Tuning a nanobody against a marine sediment cadherin domain

The target was a cadherin domain-containing protein from a marine sediment metagenome.

Target sequence: MQDVIYKDPEAKLNYPVDFTDILDDADSTLTGEAAVATKTDGTSDASVIDTLSKSGLVLTVPLKGGADGEDYVIIIKATGNSSGLIGVVSLEMRVRVEEIGNF

Starting nanobody, numbered sequentially along its chain: QVQLQESGGGLVQAGGSLRLSCAASGNTSSIYSMGWYRQAPGKERELVAGIFSFGVTYYADSVKGRFTISRDNAKNTVYLQMNSLKPEDTAVYYCAVNIRIDSPILKLKRYWGQGTQVTVSS

Predicted complex (target, then binder):
């Protein structure tokens, strides 16, 4: 299964990533956390990502806005605070009006 | 449950090229992403490049434009083409895979290969 999500432009979605088992056992929190959204034409668009939050080794990426019909590739990274290991994950956000029906 | 086999390391002159390979076997249906890390003596292991769904790639700034990651899905094999090699690229290079764990949120487990030595002489 691919990590692809569909979101209405006016919806806000929190996307959590658990880095526990891709970092080191000595790590207890994240540093250097970042998320970058790139459109299909290769340009970045920071407006679709709200302020990141973290709890332990879980990073939450809030997703917002976006243009109807646009696809965003989101690269999410974080560093283990003790090991210095970097974890990177990717997801695709497809922004579409009425993705969940008329209600 | 996933086994990784790296190959392609060796000694090369500065400016030269090497191609690393990493084949995954075992329970490969849950592979989320594959990538390469490297570790020089006395330094922490650092991310070099990663490859994800739909051909999405990530590169460390120090290797952009010189290294290319690619994947053969039929063989569950990831490659790292290393061009314009410099002495500072000397390190043990580790293949890594991230396996998706059954979880309500995105959760991955990383497995490491045994490493392959790359030495770049001036």
């Amino acid at each position: 299964m691919q990590d692809v999500i569909y979101k209405d432009p006016e919806a806000k979605l929190n996307y959590p990533v658990d880095f526990t088992d891709i970092l080191d056992d000595a790590d207890s929190t994240l540093t250097g956390e970042a998320a970058v959204a790139t459109k299909t034409d290769g340009t970045s668009d920071a407006s679709v990502i709200d302020t990141l939050s973290k709890s332990g080794l879980v990073l939450t990426v809030p997703l917002k806005g976006g243009a109807d019909g646009e696809d965003y590739v989101i690269i999410i990274k974080a560093t283990g605070n003790s090991s210095g290991l970097i974890g990177v994950v990717s997801l695709e956000m497809r922004v579409r009006v009425e993705e969940i029906g008329n209600f | 449950q996933v086994q990784l086999q790296e190959s392609g390391g060796g000694l090369v002159q500065a400016g030269g090229s090497l191609r690393l390979s990493c084949a995954a076997s075992g329970n490969t249906s849950s592979i989320y992403s594959m990538g390469w890390y490297r570790q020089a003596p006395g330094k922490e292991r650092e991310l070099v490049a990663g490859i994800f769904s739909f051909g999405v790639t990530y590169y460390a700034d120090s290797v952009k434009g010189r290294f290319t990651i690619s994947r053969d899905n039929a063989k569950n094999t990831v490659y790292l083409q290393m061009n314009s090699l410099k002495p500072e690229d000397t390190a043990v290079y580790y293949c890594a895979v991230n396996i998706r764990i059954d979880s309500p949120i995105l959760k991955l487990k990383r497995y490491w290969g045994q490493g392959t030595q790359v030495t770049v002489s001036s």

All structures and binding effects here are computed predictions, not laboratory measurements.

Trial 1. If Leu106Trp were made in the starting design, our first reference, binding would probably be severely compromised. In the nanobody's CDR3 loop, Leu106 had rested against target Tyr15, Val17 and Val89 and formed a backbone hydrogen bond with target Asp18. The tryptophan variant gave no reliable pose, so its contacts are unknown, but the bulky ring may not have fitted where leucine did.

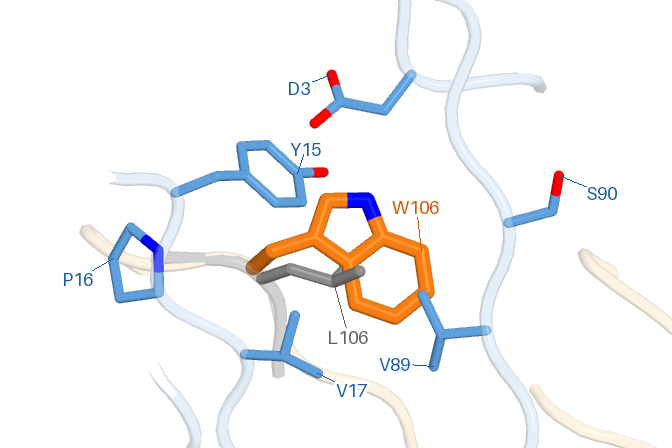
Leu106Trp near target Tyr15, Val17 and Val89, with the old side chain gray, the new one orange and target residues blue. These views use one predicted model apiece and draw its polar contacts as dashes; only those that persist from model to model count as bonds in the text.

Trial 2. Our model suggested that Ile105Pro, also in CDR3, hindered recognition of the target. Isoleucine had touched target Pro16 and Asp18, whereas proline reached only Pro16. New hydrogen bonds elsewhere, to target Met1 and Asp3, did not compensate. Proline's shorter reach and rigid backbone may both have been a poor match for this stretch.

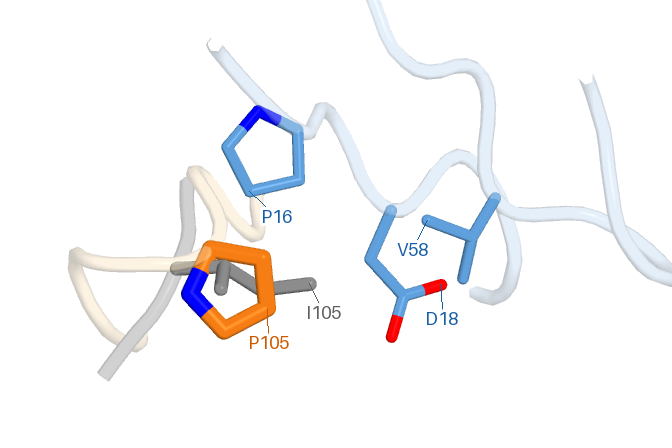
Ile105Pro beside target Pro16, Asp18 and Val58.

Trial 3. Following Tyr58Asn in CDR2, the target was predicted to be bound far worse than by the reference. The tyrosine had lain against target Val88, and asparagine exchanged that contact for a hydrogen bond to target Lys77. An exposed polar bond was probably poor payment for losing a broad ring over a hydrophobic strand residue.

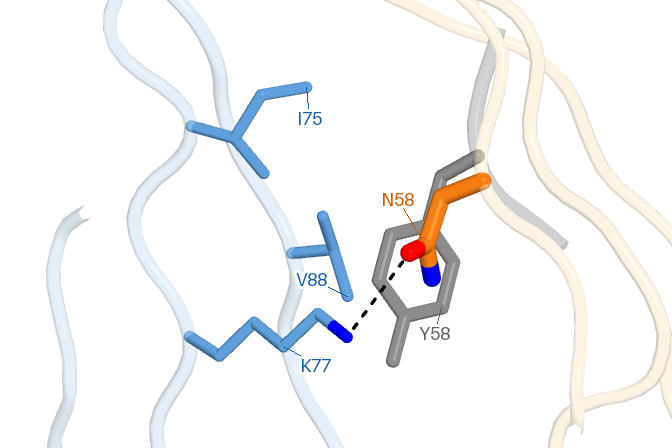
Tyr58Asn with target Ile75, Lys77 and Val88.

Trial 4. The Tyr58Met substitution compromised predicted affinity, though less severely. Methionine kept the contact with target Val88 and added one with Lys77. Elsewhere, binder Phe54 picked up target Leu91 and Glu92, while binder Phe52 lost target Val89. Together, the two trials suggested that nonpolar bulk helped at position 58, and that a flat ring served better than a flexible chain.

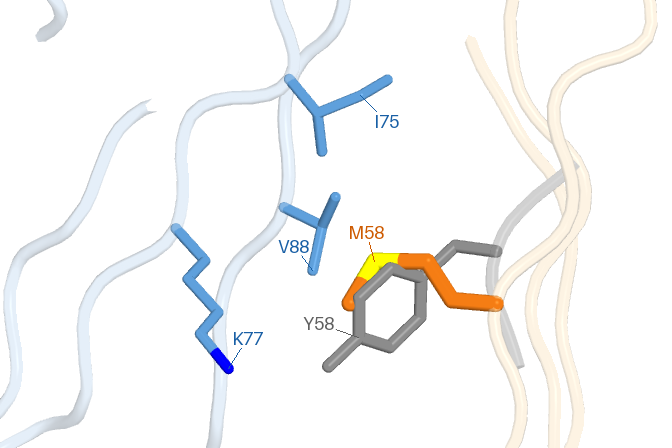
Tyr58Met with target Ile75, Lys77 and Val88.

Trial 5. The Tyr32Asp variant, altered in CDR1, probably bound the target worse. Tyrosine had leaned on target Asp3 and hydrogen-bonded to the backbone of target Ser90. Aspartate kept neither interaction and only grazed Ser90. Its negative charge was likely unwelcome near Asp3, and it normally cannot donate a hydrogen bond as the tyrosine hydroxyl can.

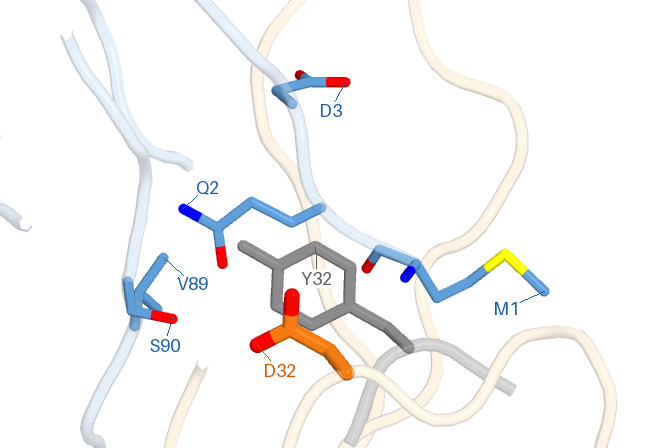
Tyr32Asp near target Asp3, Val89 and Ser90.

Trial 6. If Phe52Leu were made in CDR2, binding would probably be about unchanged. Phenylalanine had covered target Val88, Val89 and Ser90. Leucine let go of Val89 but held the others, and the backbone of binder Ser53 gained a hydrogen bond to Ser90. A smaller hydrophobic side chain seemed adequate here, but with no gain, the reference kept Phe52.

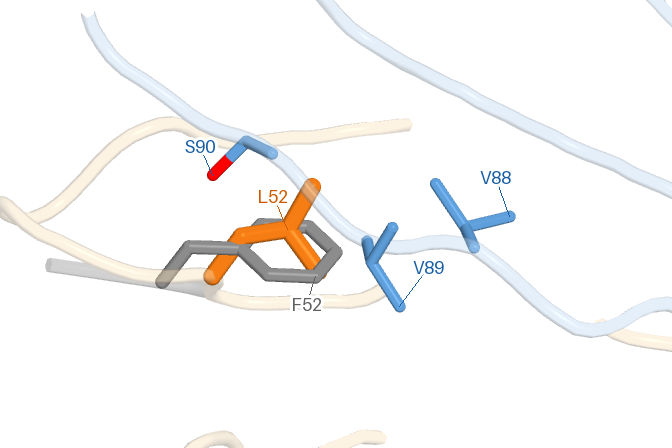
Phe52Leu against target Val88, Val89 and Ser90.

Trial 7. Our model suggested that Tyr32Asn enhanced recognition of the target. Asparagine preserved the hydrogen bond to the target's Ser90 backbone and replaced tyrosine's packing against Asp3 with a hydrogen bond. Nearby, binder Phe52 gained target Ile75 and binder Phe54 gained target Thr40 and Asp71, although binder Leu106 lost target Val89. Asparagine is about the size of aspartate but is neutral and donates hydrogen bonds, which likely explained their opposite outcomes. This variant became the reference.

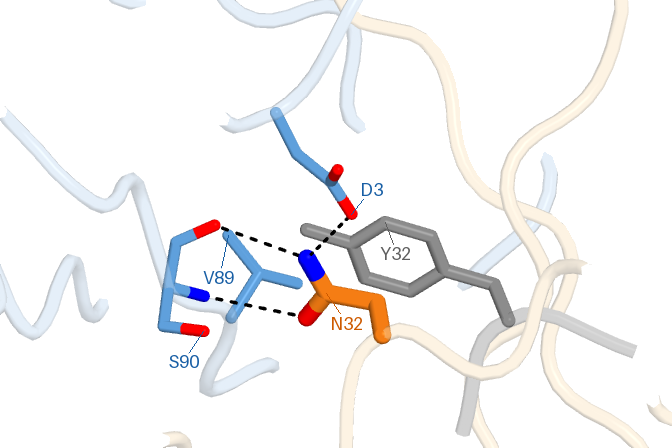
Tyr32Asn near target Asp3, Val89 and Ser90.

Trial 8. Following Asn32Arg, the target was expected to be bound worse than by the new reference. Arginine formed a salt bridge with target Asp3 but gave up the bond to the Ser90 backbone, and binder Phe52 came away from target Ile75, Val89 and Ser90. The long side chain may have disturbed the neighboring packing, at a cost that matching charges could not cover.

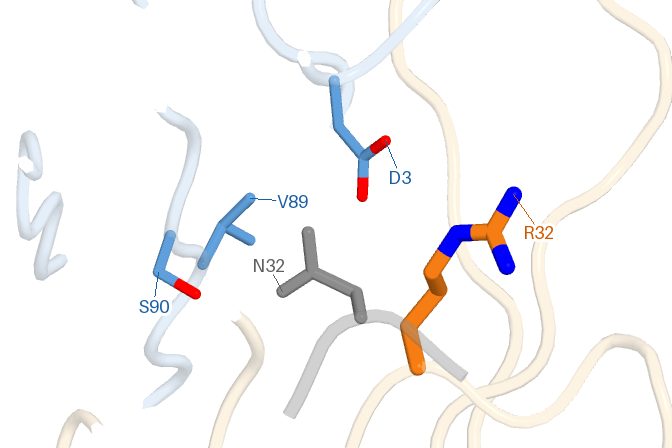
Asn32Arg near target Asp3, Val89 and Ser90.

Trial 9. The Phe54Ser substitution in CDR2 lowered predicted affinity. The ring had spread across target Thr40, Asp71, Val73 and Glu92, while serine touched only Val73. Binder Leu106 also lost touch with target Asp3. Serine may have been too small for the spot, though that did not establish a need for the ring itself.

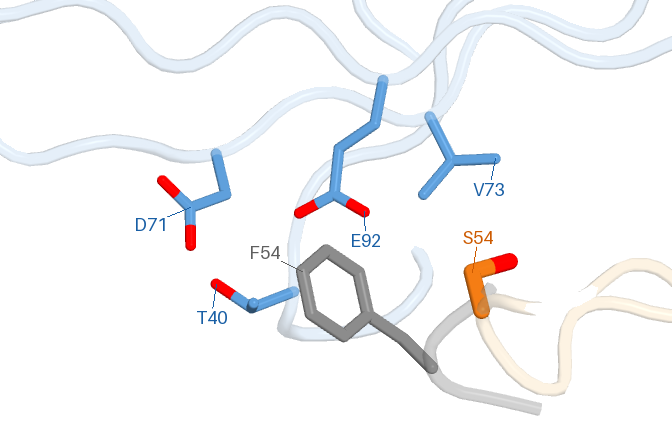
Phe54Ser facing target Thr40, Asp71, Val73 and Glu92.

Trial 10. The Leu108Lys variant probably bound the target far worse. This CDR3 leucine had sat against target Val89, and with lysine in its place no dependable pose emerged. There were no new contacts to inspect, but pressing a charged group against a hydrophobic surface would plausibly be costly.

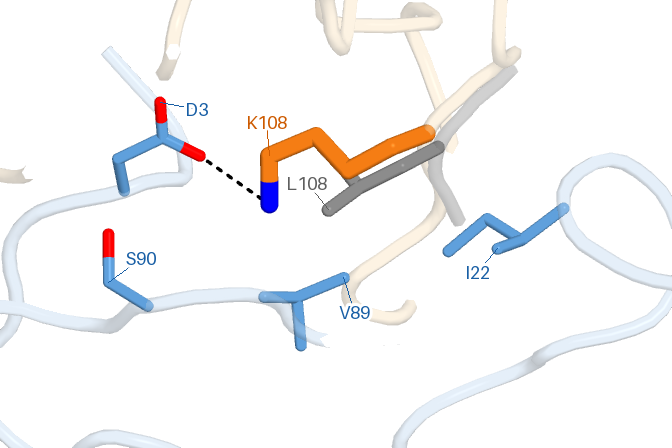
Leu108Lys near target Asp3, Ile22, Val89 and Ser90.

Trial 11. If Phe54Asn were made, binding would probably stay about the same. Like serine, asparagine kept target Val73 and lost Thr40, Asp71 and Glu92, so these contacts did not explain why the two fared differently. An aromatic ring was evidently optional on this partly polar patch, although the reference retained Phe54.

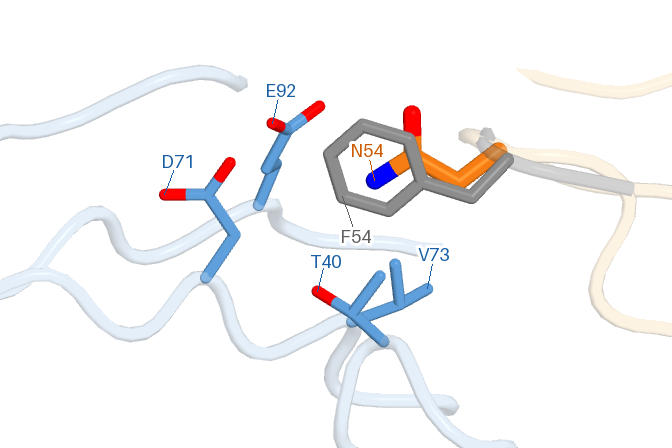
Phe54Asn facing target Thr40, Asp71, Val73 and Glu92.

Trial 12. Our model suggested that Leu108Tyr improved recognition of the target. Tyrosine maintained leucine's contact with target Val89, extended to Val17 and Asp3, and hydrogen-bonded to Asp3. Binder Asn98 also gained target Val89, while binder Leu106 lost target Tyr15. Unlike lysine, tyrosine seemed to suit both sides of this site, offering a ring to the valines and a hydroxyl to the aspartate. It joined Asn32 in the reference.

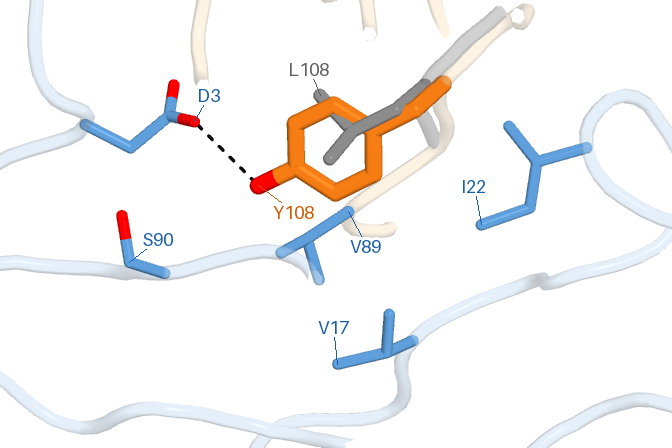
Leu108Tyr among target Asp3, Val17 and Val89.

Trial 13. Following Asn98Ile in CDR3, the target was predicted to be bound much more weakly than by the reference. Asparagine had touched target Val89 and hydrogen-bonded to the backbone of target Val88. Isoleucine kept Val89 and added target Ile22, but could not make that bond. Binder Ile105 also slipped off target Pro16 and Asp18. Leaving a backbone group without its partner and shifting the loop probably outweighed the added hydrophobic contact.

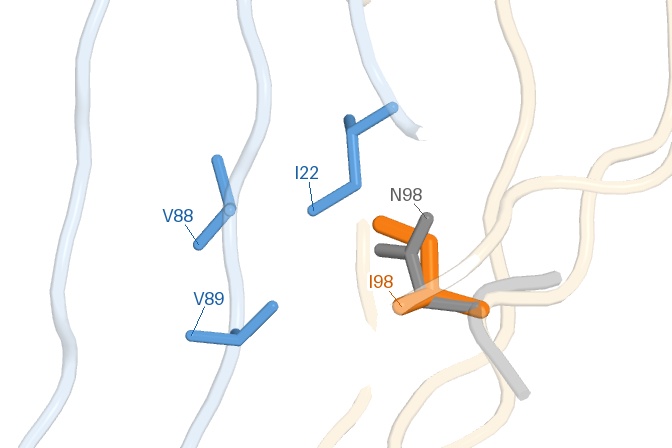
Asn98Ile beside target Ile22, Val88 and Val89.

Trial 14. The Arg110Tyr substitution, again in CDR3, sharply reduced predicted affinity. Arginine had rested on target Ile22, hydrogen-bonded to the backbones of target Ile22 and Ile86, and paired its own backbone with that of target Asp21. Tyrosine lost all these bonds, instead touching Ile22 and Gly87 and bonding to the target's Val88 backbone. Arginine's long reach and multiple donors likely tied a target loop and strand together in a way that a hydroxyl could not.

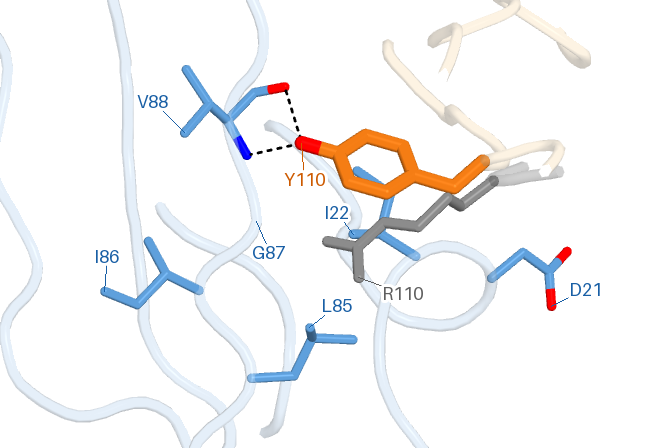
Arg110Tyr near target Asp21, Ile22, Ile86, Gly87 and Val88.

Trial 15. The Ser30Asn variant probably bound the target better. Neither serine nor asparagine at this CDR1 position made a lasting contact with the target, so the contacts offered no explanation. An indirect effect on the loop's shape was possible but not shown. The substitution was carried into the reference.

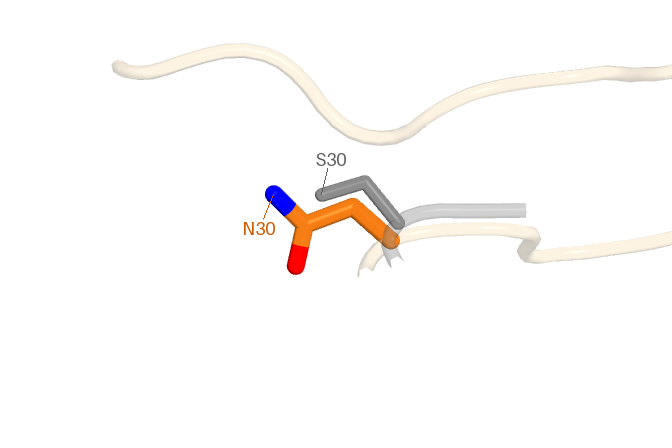
Ser30Asn, with no target residue close enough to be drawn.

Trial 16. If Arg100Tyr were made in CDR3, binding would probably be compromised. Arginine had lain against target Gln2 and Asp3, with a hydrogen bond to the former and a salt bridge to the latter. Tyrosine touched both, added target Met1 and bonded to the backbones of Met1 and Gln2, but the salt bridge was gone. Charge pairing with Asp3 seemed to matter more here than broader coverage.

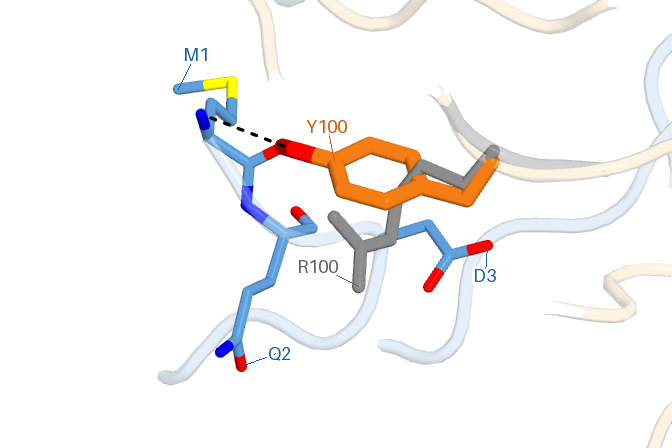
Arg100Tyr alongside target Met1, Gln2 and Asp3.

The best design overall carried Ser30Asn + Tyr32Asn + Leu108Tyr. It was predicted to bind far better than the starting nanobody, and its interface was modelled with confidence.

Final sequence: QVQLQESGGGLVQAGGSLRLSCAASGNTSNINSMGWYRQAPGKERELVAGIFSFGVTYYADSVKGRFTISRDNAKNTVYLQMNSLKPEDTAVYYCAVNIRIDSPILKYKRYWGQGTQVTVSS

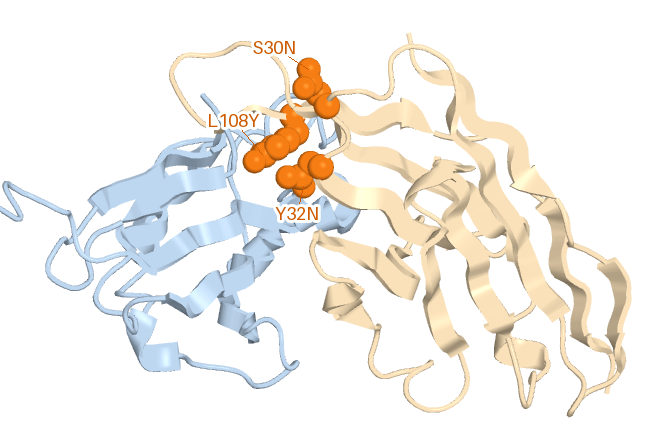
The whole final complex, with the target pale blue, the binder pale orange and the side chains changed by Ser30Asn + Tyr32Asn + Leu108Tyr as orange spheres.

Against this target, the predictions favor a binder that covers the strand from Leu85 to Ser90 while supplying partners for its backbone. On the nanobody, compact, neutral Asn32, along with Asn98 and Arg110, provided such hydrogen bonds, and every replacement that lost them fared worse. Framework residues Tyr37, Leu47 and Trp112 also covered this strand, but were never varied.

Around target Asp3, the predictions favor a positive charge at binder position 100 and neutral donors at 32 and 108, with the ring of Tyr108 also covering target Val17 and Val89. Binder Ile105 and Leu106 were best left as medium-sized hydrophobic residues along target Pro16 to Asp18, next to the untested salt bridges from binder Lys107 to target Asp18 and Asp21. In CDR2, tyrosine was preferred at 58, while 52 accepted leucine and 54 accepted asparagine but not serine. Asparagine at 30 helped for reasons that remained unclear.

The predictions argue most strongly against extra bulk at binder position 106, lysine at 108, a small polar residue at 58, and trading the hydrogen bonds of 98 or 110 for more packing. Proline at 105, either charge at 32 and loss of the charge at 100 were also disfavored.